We started from an 83-residue helical minibinder modeled against FliW, a flagellar assembly factor from Bacilli.

The target sequence was: MLVKTKYFDEMEIDERKIITFGSGLPGFLEERQFIVLDIPGNNLLQILQSIHTPSLAFFVTNPHYFYDDYEFSLDEHIVESLEIIDEKDVVILSIMTMKEPFHLSTINLQAPLIINSNKKYGKQFILNDEKYSMKATISFPTTEKRGE

The starting binder was: SNMKAQLYFIALLFLAMLVIEFIKENKMSEEHKKKLKEIYAEAQKLMSKLMNGEELTEEEEKRISELEEEFRKTKQKVKEEAQ

The two are predicted to dock like this:
């Protein structure tokens, strides 16, 4: 299936990899079908691309790459609505807000995307814990930015 | 480390995309257009180095933020001259 993408022009995608967000995403309730695209040469970030709207794409990451203590419980309603049977099928992604300059970019830890990788269902879930910021930083632990 | 290289790659990719978008959306002098194309070319060269598994030198790491600043300044000049 050919999909027009925001960053990679037209791509041939496997329809079996399409993730259905049955309730859409906040701010985009009519957008329900997305695919996770790899960035060539980069394993840290990926692109969540709308199947139907080429200009709608999000940079996403595994939040544990930046915040290794990041954890939360999935309530029974979410587990049931996503038809999660095995915890090994659960994928957690966080949407990034890209900024200029890049080091000002942020990660939404308060509203992770919960994905059943087996059934290909997804939902953005808003955490009740105030310790998780909607605008968490991606600060480097080193001084590489100091020379700027 | 691998994480640092991955972040530099994304920073360069994002910068390159912003530069191309700005060139397409704005009228500007040939001087400013040439400067923006140079920023784009330099970002691509650094990305290629990272794609090949090479490490950036400290000078190259500093160059990333310099390119971001040069882009910001050039955008400001283009907008000021368009008024």
């Amino acid at each position: 299936m050919l999909v027009k993408t925001k960053y990679f022009d037209e791509m041939e995608i496997d329809e079996r990899k399409i993730i259905t967000f049955g309730s859409g995403l906040p701010g985009f309730l009519e957008e329900r079908q997305f695919i996770v695209l790899d960035i060539p040469g980069n394993n840290l970030l990926q692109i969540l691309q709308s199947i139907h709207t080429p200009s709608l794409a999000f940079f996403v990451t595994n939040p544990h790459y930046f915040y290794d203590d990041y954890e939360f419980s999935l309530d029974e309603h979410i587990v049931e609505s996503l038809e999660i049977i095995d915890e090994k099928d659960v994928v957690i992604l966080s949407i990034m807000t890209m900024k200029e300059p890049f080091h000002l970019s942020t990660i939404n830890l308060q509203a992770p995307l919960i994905i059943n990788s087996n059934k290909k269902y997804g939902k953005q879930f808003i955490l009740n814990d105030e310790k998780y910021s909607m605008k968490a930083t991606i600060s480097f632990p080193t001084t590489e930015k100091r020379g700027e | 480390s691998n994480m640092k290289a991955q972040l530099y790659f994304i920073a360069l990719l994002f910068l390159a995309m912003l530069v191309i978008e700005f060139i397409k959306e704005n009228k500007m002098s040939e001087e400013h257009k040439k400067k923006l194309k140079e920023i784009y070319a330099e970002a691509q060269k650094l990305m290629s180095k990272l794609m090949n598994g090479e490490e950036l030198t400290e000078e190259e790491e500093k160059r990333i933020s310099e390119l971001e600043e040069e882009f910001r300044k050039t955008k400001q000049k283009v907008k000021e001259e368009a008024q």

All structures and effects on binding here were computed, not measured, and may be mistaken.

The binder's first helix made most of the contacts, largely with target loops. Its Met3, Leu7, Tyr8, Ile10 and Ala11 covered a hydrophobic patch that included the target's Leu44, Phe66, Phe102 and Phe140, while its Gln6 hydrogen-bonded to the target's Asn42 and Asn43. Further along, binder Phe14 met target Met98, and binder Met17 met target Tyr7. The second helix contributed Met51, and the third Glu68, Phe71 and Lys75. This design was our initial reference, the best so far, on which each trial was built and against which it was judged.

In the first trial we changed tyrosine 8 to phenylalanine, leucine 18 to glutamine and glutamate 68 to valine, which was predicted to impair binding severely. The original side chains had rested on the target's Phe140, Glu100 and Pro101, respectively, and Glu68 had also hydrogen-bonded to the backbone of target Phe102. Valine cannot make that side-chain bond, but no reliable pose emerged to show which loss mattered.

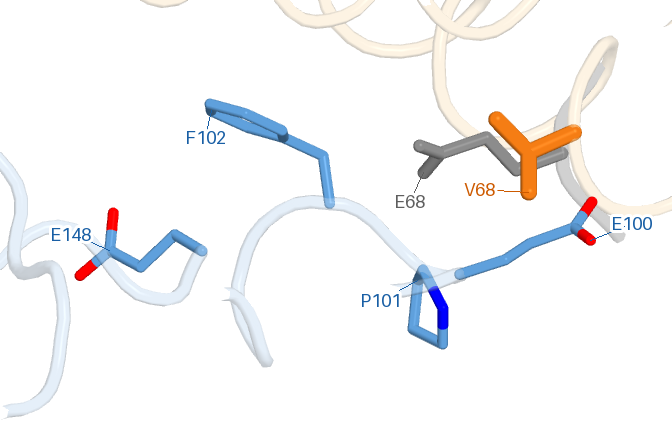
Glutamate 68 to valine near target Glu100, Pro101 and Phe102, with the old side chain gray, the new one orange and target residues blue. Dashes in these pictures mark polar contacts in a single prediction; only those that persist from model to model count as bonds in the text.

The variant with leucine 7 to phenylalanine, phenylalanine 14 to tyrosine and methionine 51 to alanine was predicted to bind worse. Leu7 had nestled among the target's Leu44, Phe66, Phe102 and Phe140; the ring left the first two and reached His103 and Ile138. Binder Tyr14 added target Phe59, while Ala51 lost methionine's contact with target Gly41.

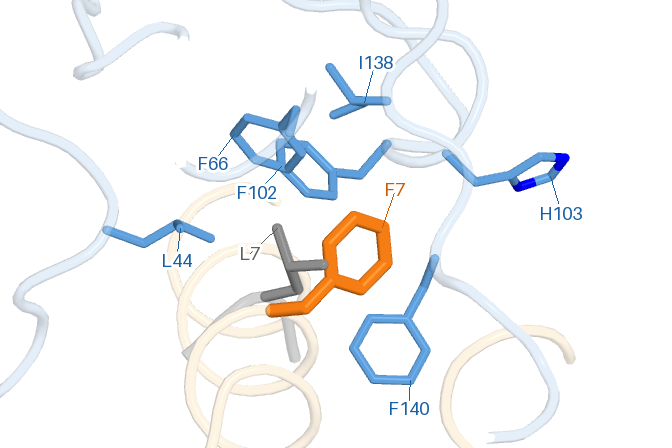
Leucine 7 to phenylalanine among target Leu44, Phe66, Phe102 and Phe140.

With glutamine 6 to arginine and leucine 13 to isoleucine, predicted affinity fell sharply, and the binder could not be placed with confidence. Leu13 had only grazed target Ile39, whereas Gln6 had hydrogen-bonded to the target's Asn42 loop. Arginine, longer and charged, may have fitted poorly where a neutral amide both donated and accepted bonds.

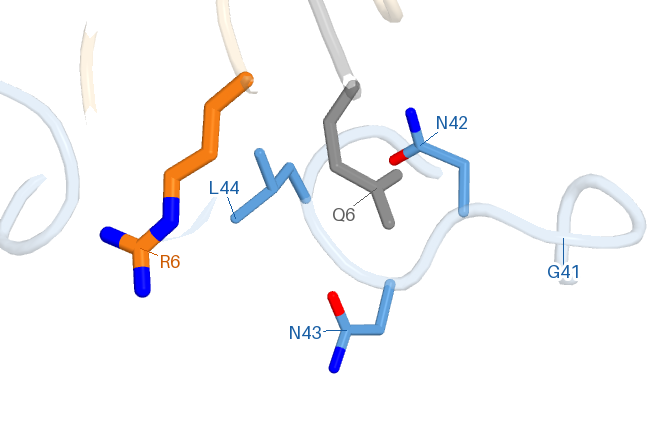
Glutamine 6 to arginine beside target Asn42, Asn43 and Leu44.

Next came leucine 7 to tyrosine and glutamate 61 to alanine, and computed binding went down. Position 61 had no lasting target contact either way. Tyr7 of the binder, like phenylalanine before it, gained target Ile138 but gave up Leu44 and Phe66, suggesting that a flat ring fitted this hollow less well than branched leucine.

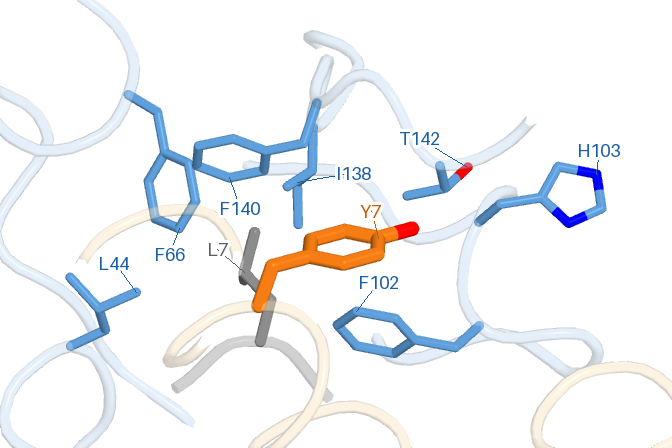
Leucine 7 to tyrosine with target Leu44, Phe66, Phe102, Ile138 and Phe140.

Pairing leucine 7 to phenylalanine with glutamate 61 to tryptophan seemed, in the model, to hurt binding badly. This time the ring kept target Leu44 but again lost Phe66, and binder Gln6 lost a hydrogen bond to target Asn42. Trp61 found no stable partner on the target. These contacts did not fully explain so large a drop.

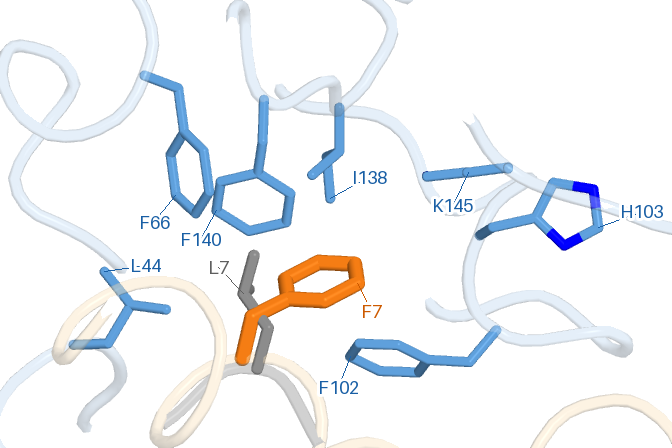
Leucine 7 to phenylalanine with target Leu44, Phe66, Ile138 and Phe140.

When we modeled phenylalanine 14 to tyrosine with serine 65 to histidine, the complex was essentially unaffected. Binder Tyr14 kept target Met98 and added Phe59, and binder His65 reached target Phe140, which serine had not. The extra contacts brought no clear gain, so the reference stayed.

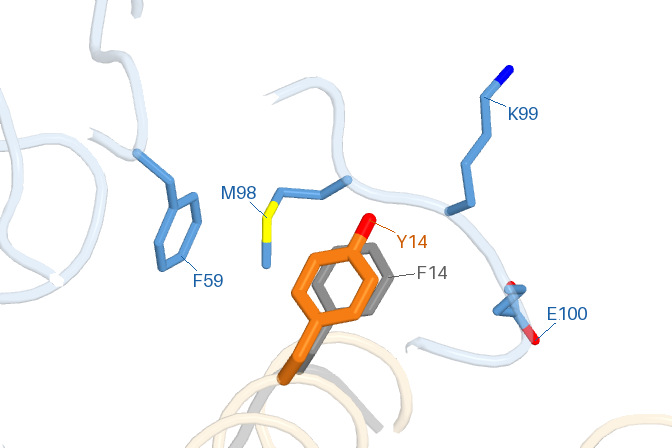
Phenylalanine 14 to tyrosine near target Phe59 and Met98.

Introducing leucine 7 to asparagine, alanine 11 to phenylalanine and lysine 62 to alanine greatly impaired predicted binding, leaving no trustworthy pose. Lys62 had made no regular contact. Asparagine put a polar group where leucine had met the target's hydrophobic patch, and a ring at position 11 may have crowded target Phe102, against which alanine had sat.

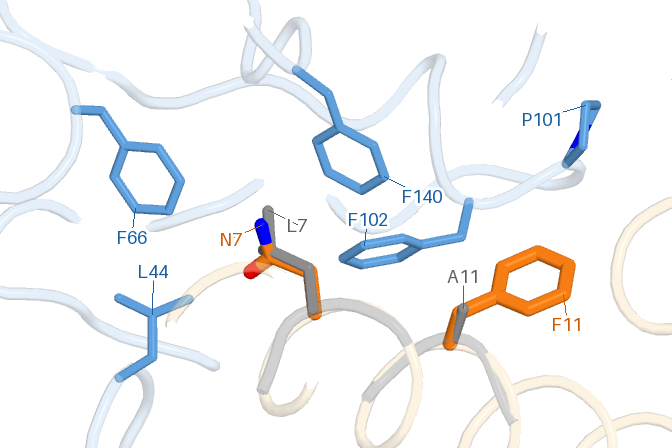
Leucine 7 to asparagine and alanine 11 to phenylalanine, laid onto the reference pose near target Leu44, Phe66 and Phe102.

The variant with phenylalanine 9 to tyrosine, lysine 62 to arginine and phenylalanine 71 to tryptophan was expected to bind about as well as the reference, and was not kept. Tyr9 only brushed target Asn42, where phenylalanine had packed, and position 62 stayed out of contact. Trp71 traded packing on target Glu100 for a hydrogen bond to it, while binder Gln6 lost one to target Asn42. Gains and losses may have canceled.

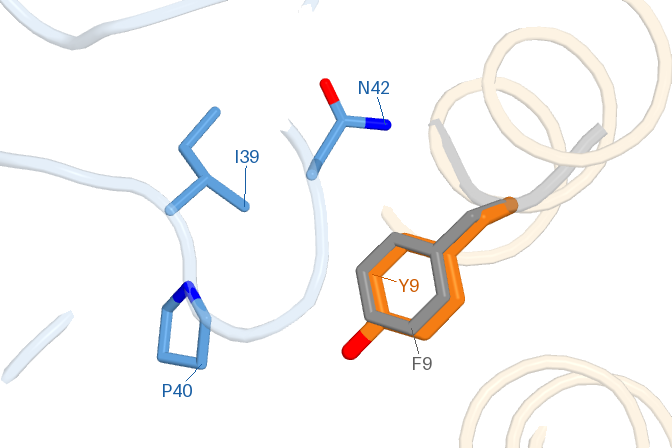
Phenylalanine 9 to tyrosine beside target Ile39, Pro40 and Asn42.

With methionine 51 to isoleucine and phenylalanine 71 to histidine, computed affinity dropped steeply, and no convincing complex formed. Met51 had lain against target Gly41, and Phe71 against target Glu100. Isoleucine has less reach than methionine and histidine less nonpolar surface than phenylalanine, so either could have loosened the fit.

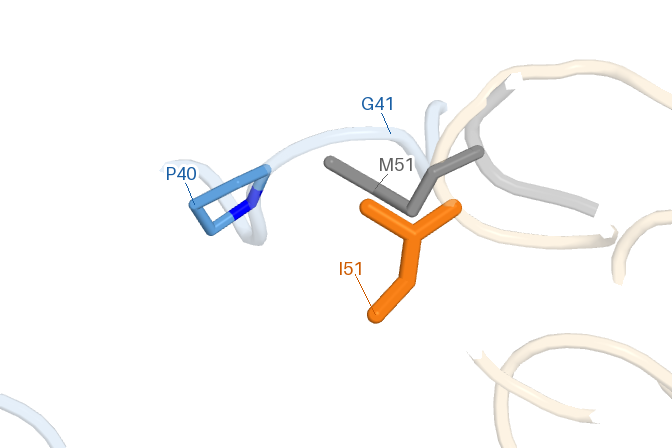
Methionine 51 to isoleucine, laid onto the reference pose by target Pro40 and Gly41.

For methionine 3 to alanine, methionine 51 to leucine and glutamate 68 to leucine, predicted binding went far down, with the pose uncertain. Alanine probably could not reach the target's Leu44 and Phe66 as Met3 had. The leucines also replaced the binder's contact residue at target Gly41 and its hydrogen-bonding group at target Phe102, so the cause remained open.

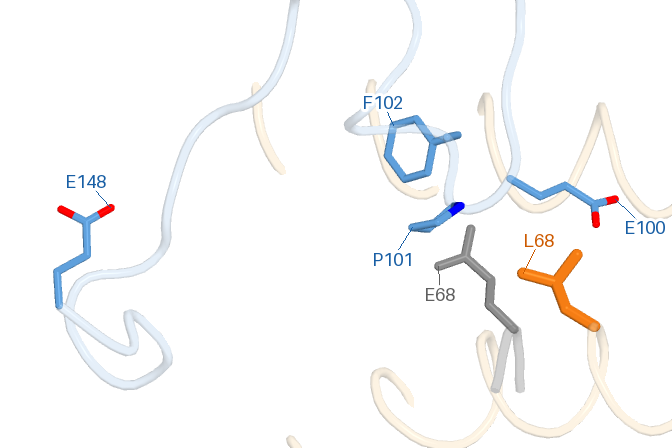
Glutamate 68 to leucine near target Glu100, Pro101 and Phe102.

Changing leucine 13 to lysine, methionine 51 to glutamine and serine 65 to phenylalanine appeared very damaging to modeled binding. No dependable pose resulted. Ser65 had been free of steady contacts, but the other mutations put charge and polarity near the target's Ile39 and Gly41, which perhaps preferred nonpolar neighbors.

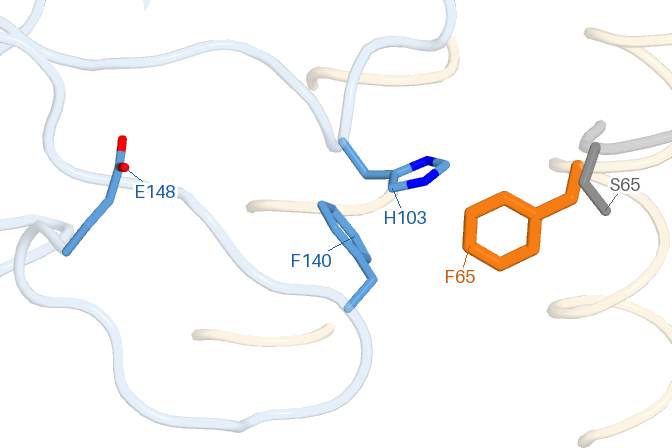
Serine 65 to phenylalanine near target His103, Phe140 and Glu148.

When tyrosine 8 to leucine, alanine 11 to leucine and lysine 62 to asparagine were modeled, the complex was strongly destabilized and its geometry uncertain. Position 62 had been outside the interface. Leu8 removed an aromatic partner for target Phe140, and Leu11 added branched bulk beside target Phe102; either might have disturbed the helix's seating.

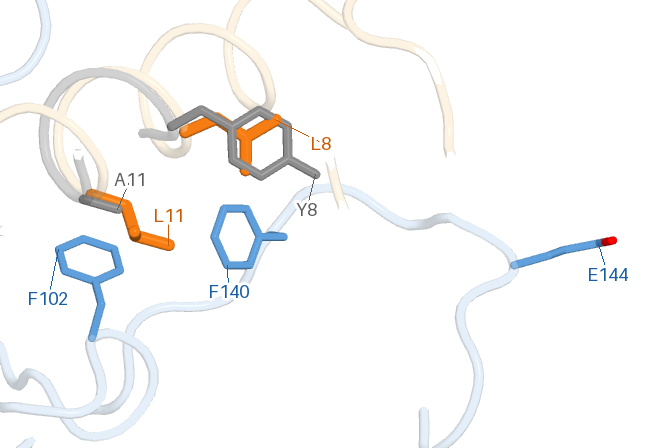
Alanine 11 to leucine and tyrosine 8 to leucine near target Phe102 and Phe140.

Introduced together, phenylalanine 9 to leucine, glutamate 61 to phenylalanine and glutamate 68 to arginine were predicted to weaken binding drastically. Again the placement was unreliable. Glu61 had not engaged the target, but the binder gave up its ring against target Asn42 and reversed the charge of the side chain bonded to target Phe102's backbone.

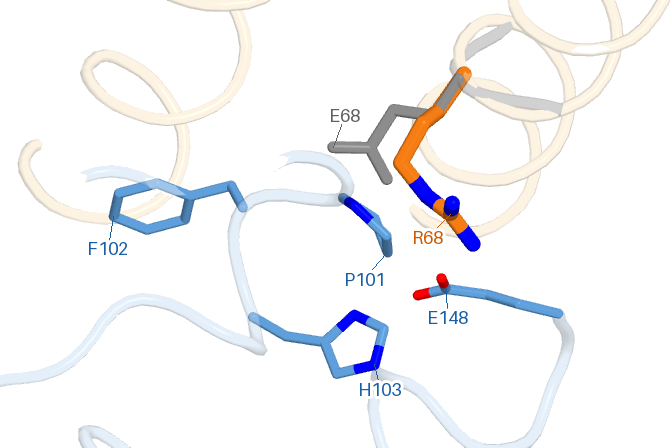
Glutamate 68 to arginine, laid onto the reference pose near target Pro101, Phe102 and His103.

The variant with glutamate 68 to leucine and lysine 75 to arginine was predicted to bind much worse, with no credible pose. Arginine preserved the charge with which Lys75 had formed a salt bridge to target Glu100. Leucine could not replace Glu68's hydrogen bond to target Phe102, making it the likelier cause.

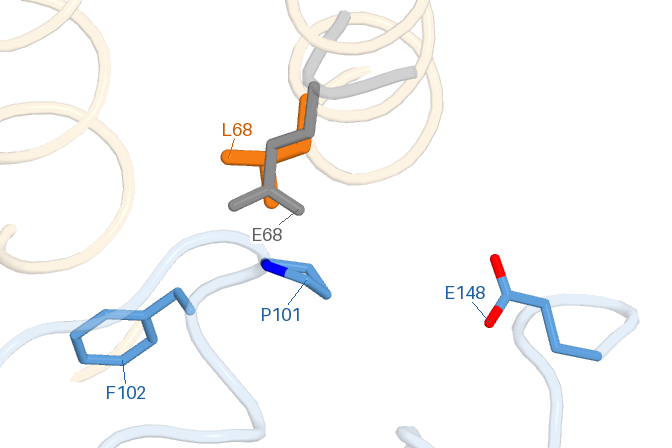
Glutamate 68 to leucine beside target Pro101, Phe102 and Glu148.

With methionine 3 to phenylalanine and alanine 11 to glutamine, predicted affinity rose. Binder Phe3 kept the target's Leu44 and Phe66 and added Tyr65 and Pro141, plausibly covering more of the hydrophobic patch. Gln11 still packed on target Phe102, its flexible, unbranched stem perhaps fitting where phenylalanine and leucine might not. Binder Ile10 gained target Leu44 and Met98, while binder Glu68 left target Pro101. We could not apportion the credit, and both mutations entered the new reference.

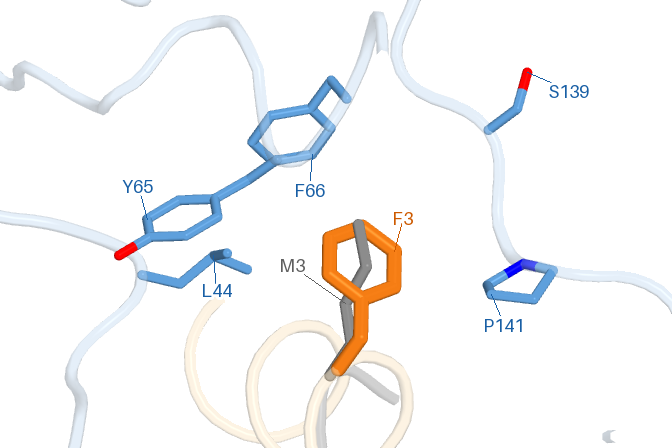
Methionine 3 to phenylalanine among target Leu44, Tyr65, Phe66 and Pro141.

On that background, with methionine 17 to isoleucine, glutamate 59 to lysine and lysine 75 to arginine, computed binding went up. Ile17 packed on the target's Tyr7 and Phe59, as methionine had, Arg75 kept the salt bridge to target Glu100, and binder position 59 remained out of contact. Binder Gln6 exchanged a hydrogen bond to target Asn42 for one to the backbone of Leu44. The contacts offered no clear explanation for the gain. All three mutations were carried into the reference.

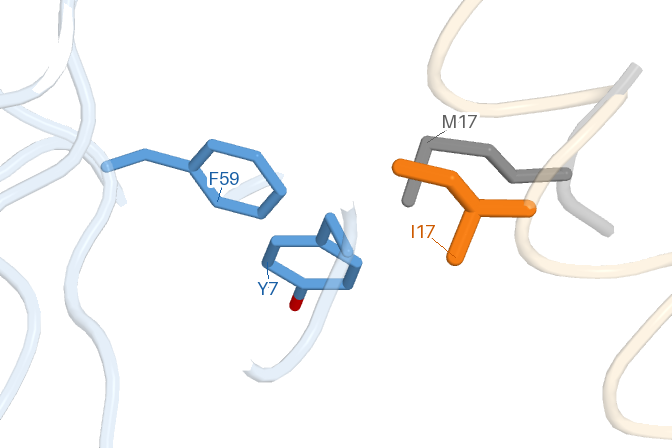
Methionine 17 to isoleucine against target Tyr7 and Phe59.

Isoleucine 10 to methionine with phenylalanine 14 to tyrosine seemed to matter little to predicted binding. Binder Met10 kept the target's Leu44, Leu45 and Phe102 and swapped Met98 for Met96. Binder Tyr14 added target Phe59 and a hydrogen bond to the backbone of Met98. Both sites apparently tolerated similar side chains, and the reference stood.

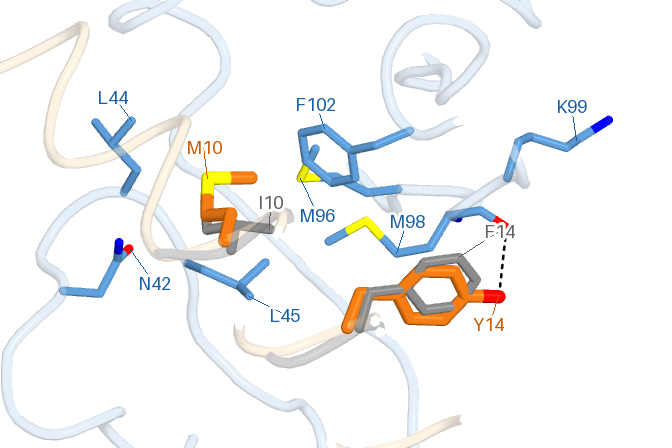
Isoleucine 10 to methionine and phenylalanine 14 to tyrosine near target Leu44, Leu45, Met96, Met98 and Phe102.

When we modeled leucine 13 to isoleucine, isoleucine 17 to aspartate and arginine 75 to lysine, the complex was greatly destabilized. Position 13 stayed marginal and Lys75 kept the salt bridge, but Asp17 lost target Phe59 and scarcely reached target Tyr7. A short, charged side chain probably suited those rings poorly. Binder Phe3 also lost target Pro141.

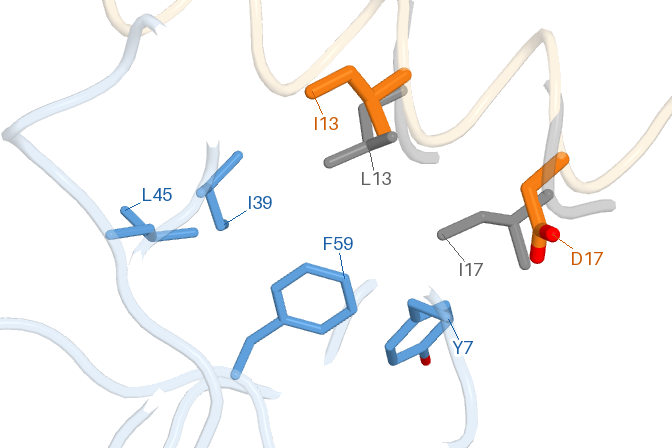
Isoleucine 17 to aspartate and leucine 13 to isoleucine near target Tyr7, Ile39, Leu45 and Phe59.

Introducing phenylalanine 9 to leucine and phenylalanine 14 to valine was predicted to impair binding heavily. Binder Leu9 lost target Ile39 and only skimmed Gly41 and Asn42. Binder Val14 kept target Met98 but traded Lys99 for Phe102. The smaller side chains likely covered these loops less well than rings had.

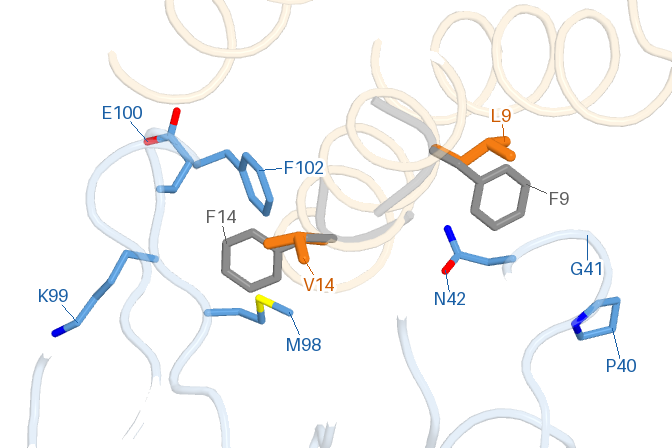
Phenylalanine 14 to valine and phenylalanine 9 to leucine near target Gly41, Asn42, Met98, Lys99 and Phe102.

The best design overall therefore carried Phe3, Gln11, Ile17, Lys59 and Arg75. It had a confidently modeled interface and was predicted to bind better than the start.

Its sequence was: SNFKAQLYFIQLLFLAILVIEFIKENKMSEEHKKKLKEIYAEAQKLMSKLMNGEELTEKEEKRISELEEEFRKTRQKVKEEAQ

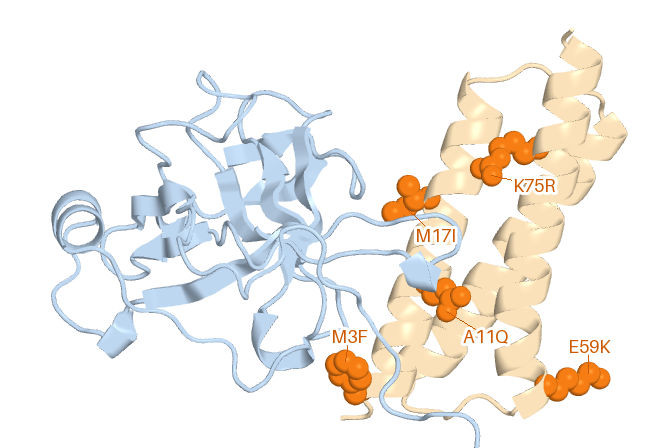
The final complex, with the target pale blue, the binder pale orange and side chains differing from the start as orange spheres.

So what did FliW want? Mutations always came in groups, so these lessons are inferences. The predictions favored a largely hydrophobic first helix: phenylalanine at binder position 3 against target Tyr65 and Phe66, leucine at 7 between target Leu44 and Phe140, tyrosine at 8, and isoleucine or methionine at 10. They favored aromatic rings at binder positions 9 and 14, glutamine or alanine at 11, and a nonpolar side chain at 17 against target Tyr7 and Phe59. Among polar contacts, they favored Gln6 bonding to the target's Asn42 loop and a positive charge at 75 facing target Glu100.

They argued against rings or asparagine at binder position 7, large hydrophobic residues at 11, aspartate at 17, and shrinking 9 and 14. Every variant that replaced the binder's Met51 or Glu68 also fared worse, so the predictions favored keeping both, although Glu68 was no longer a clear contact in the final model.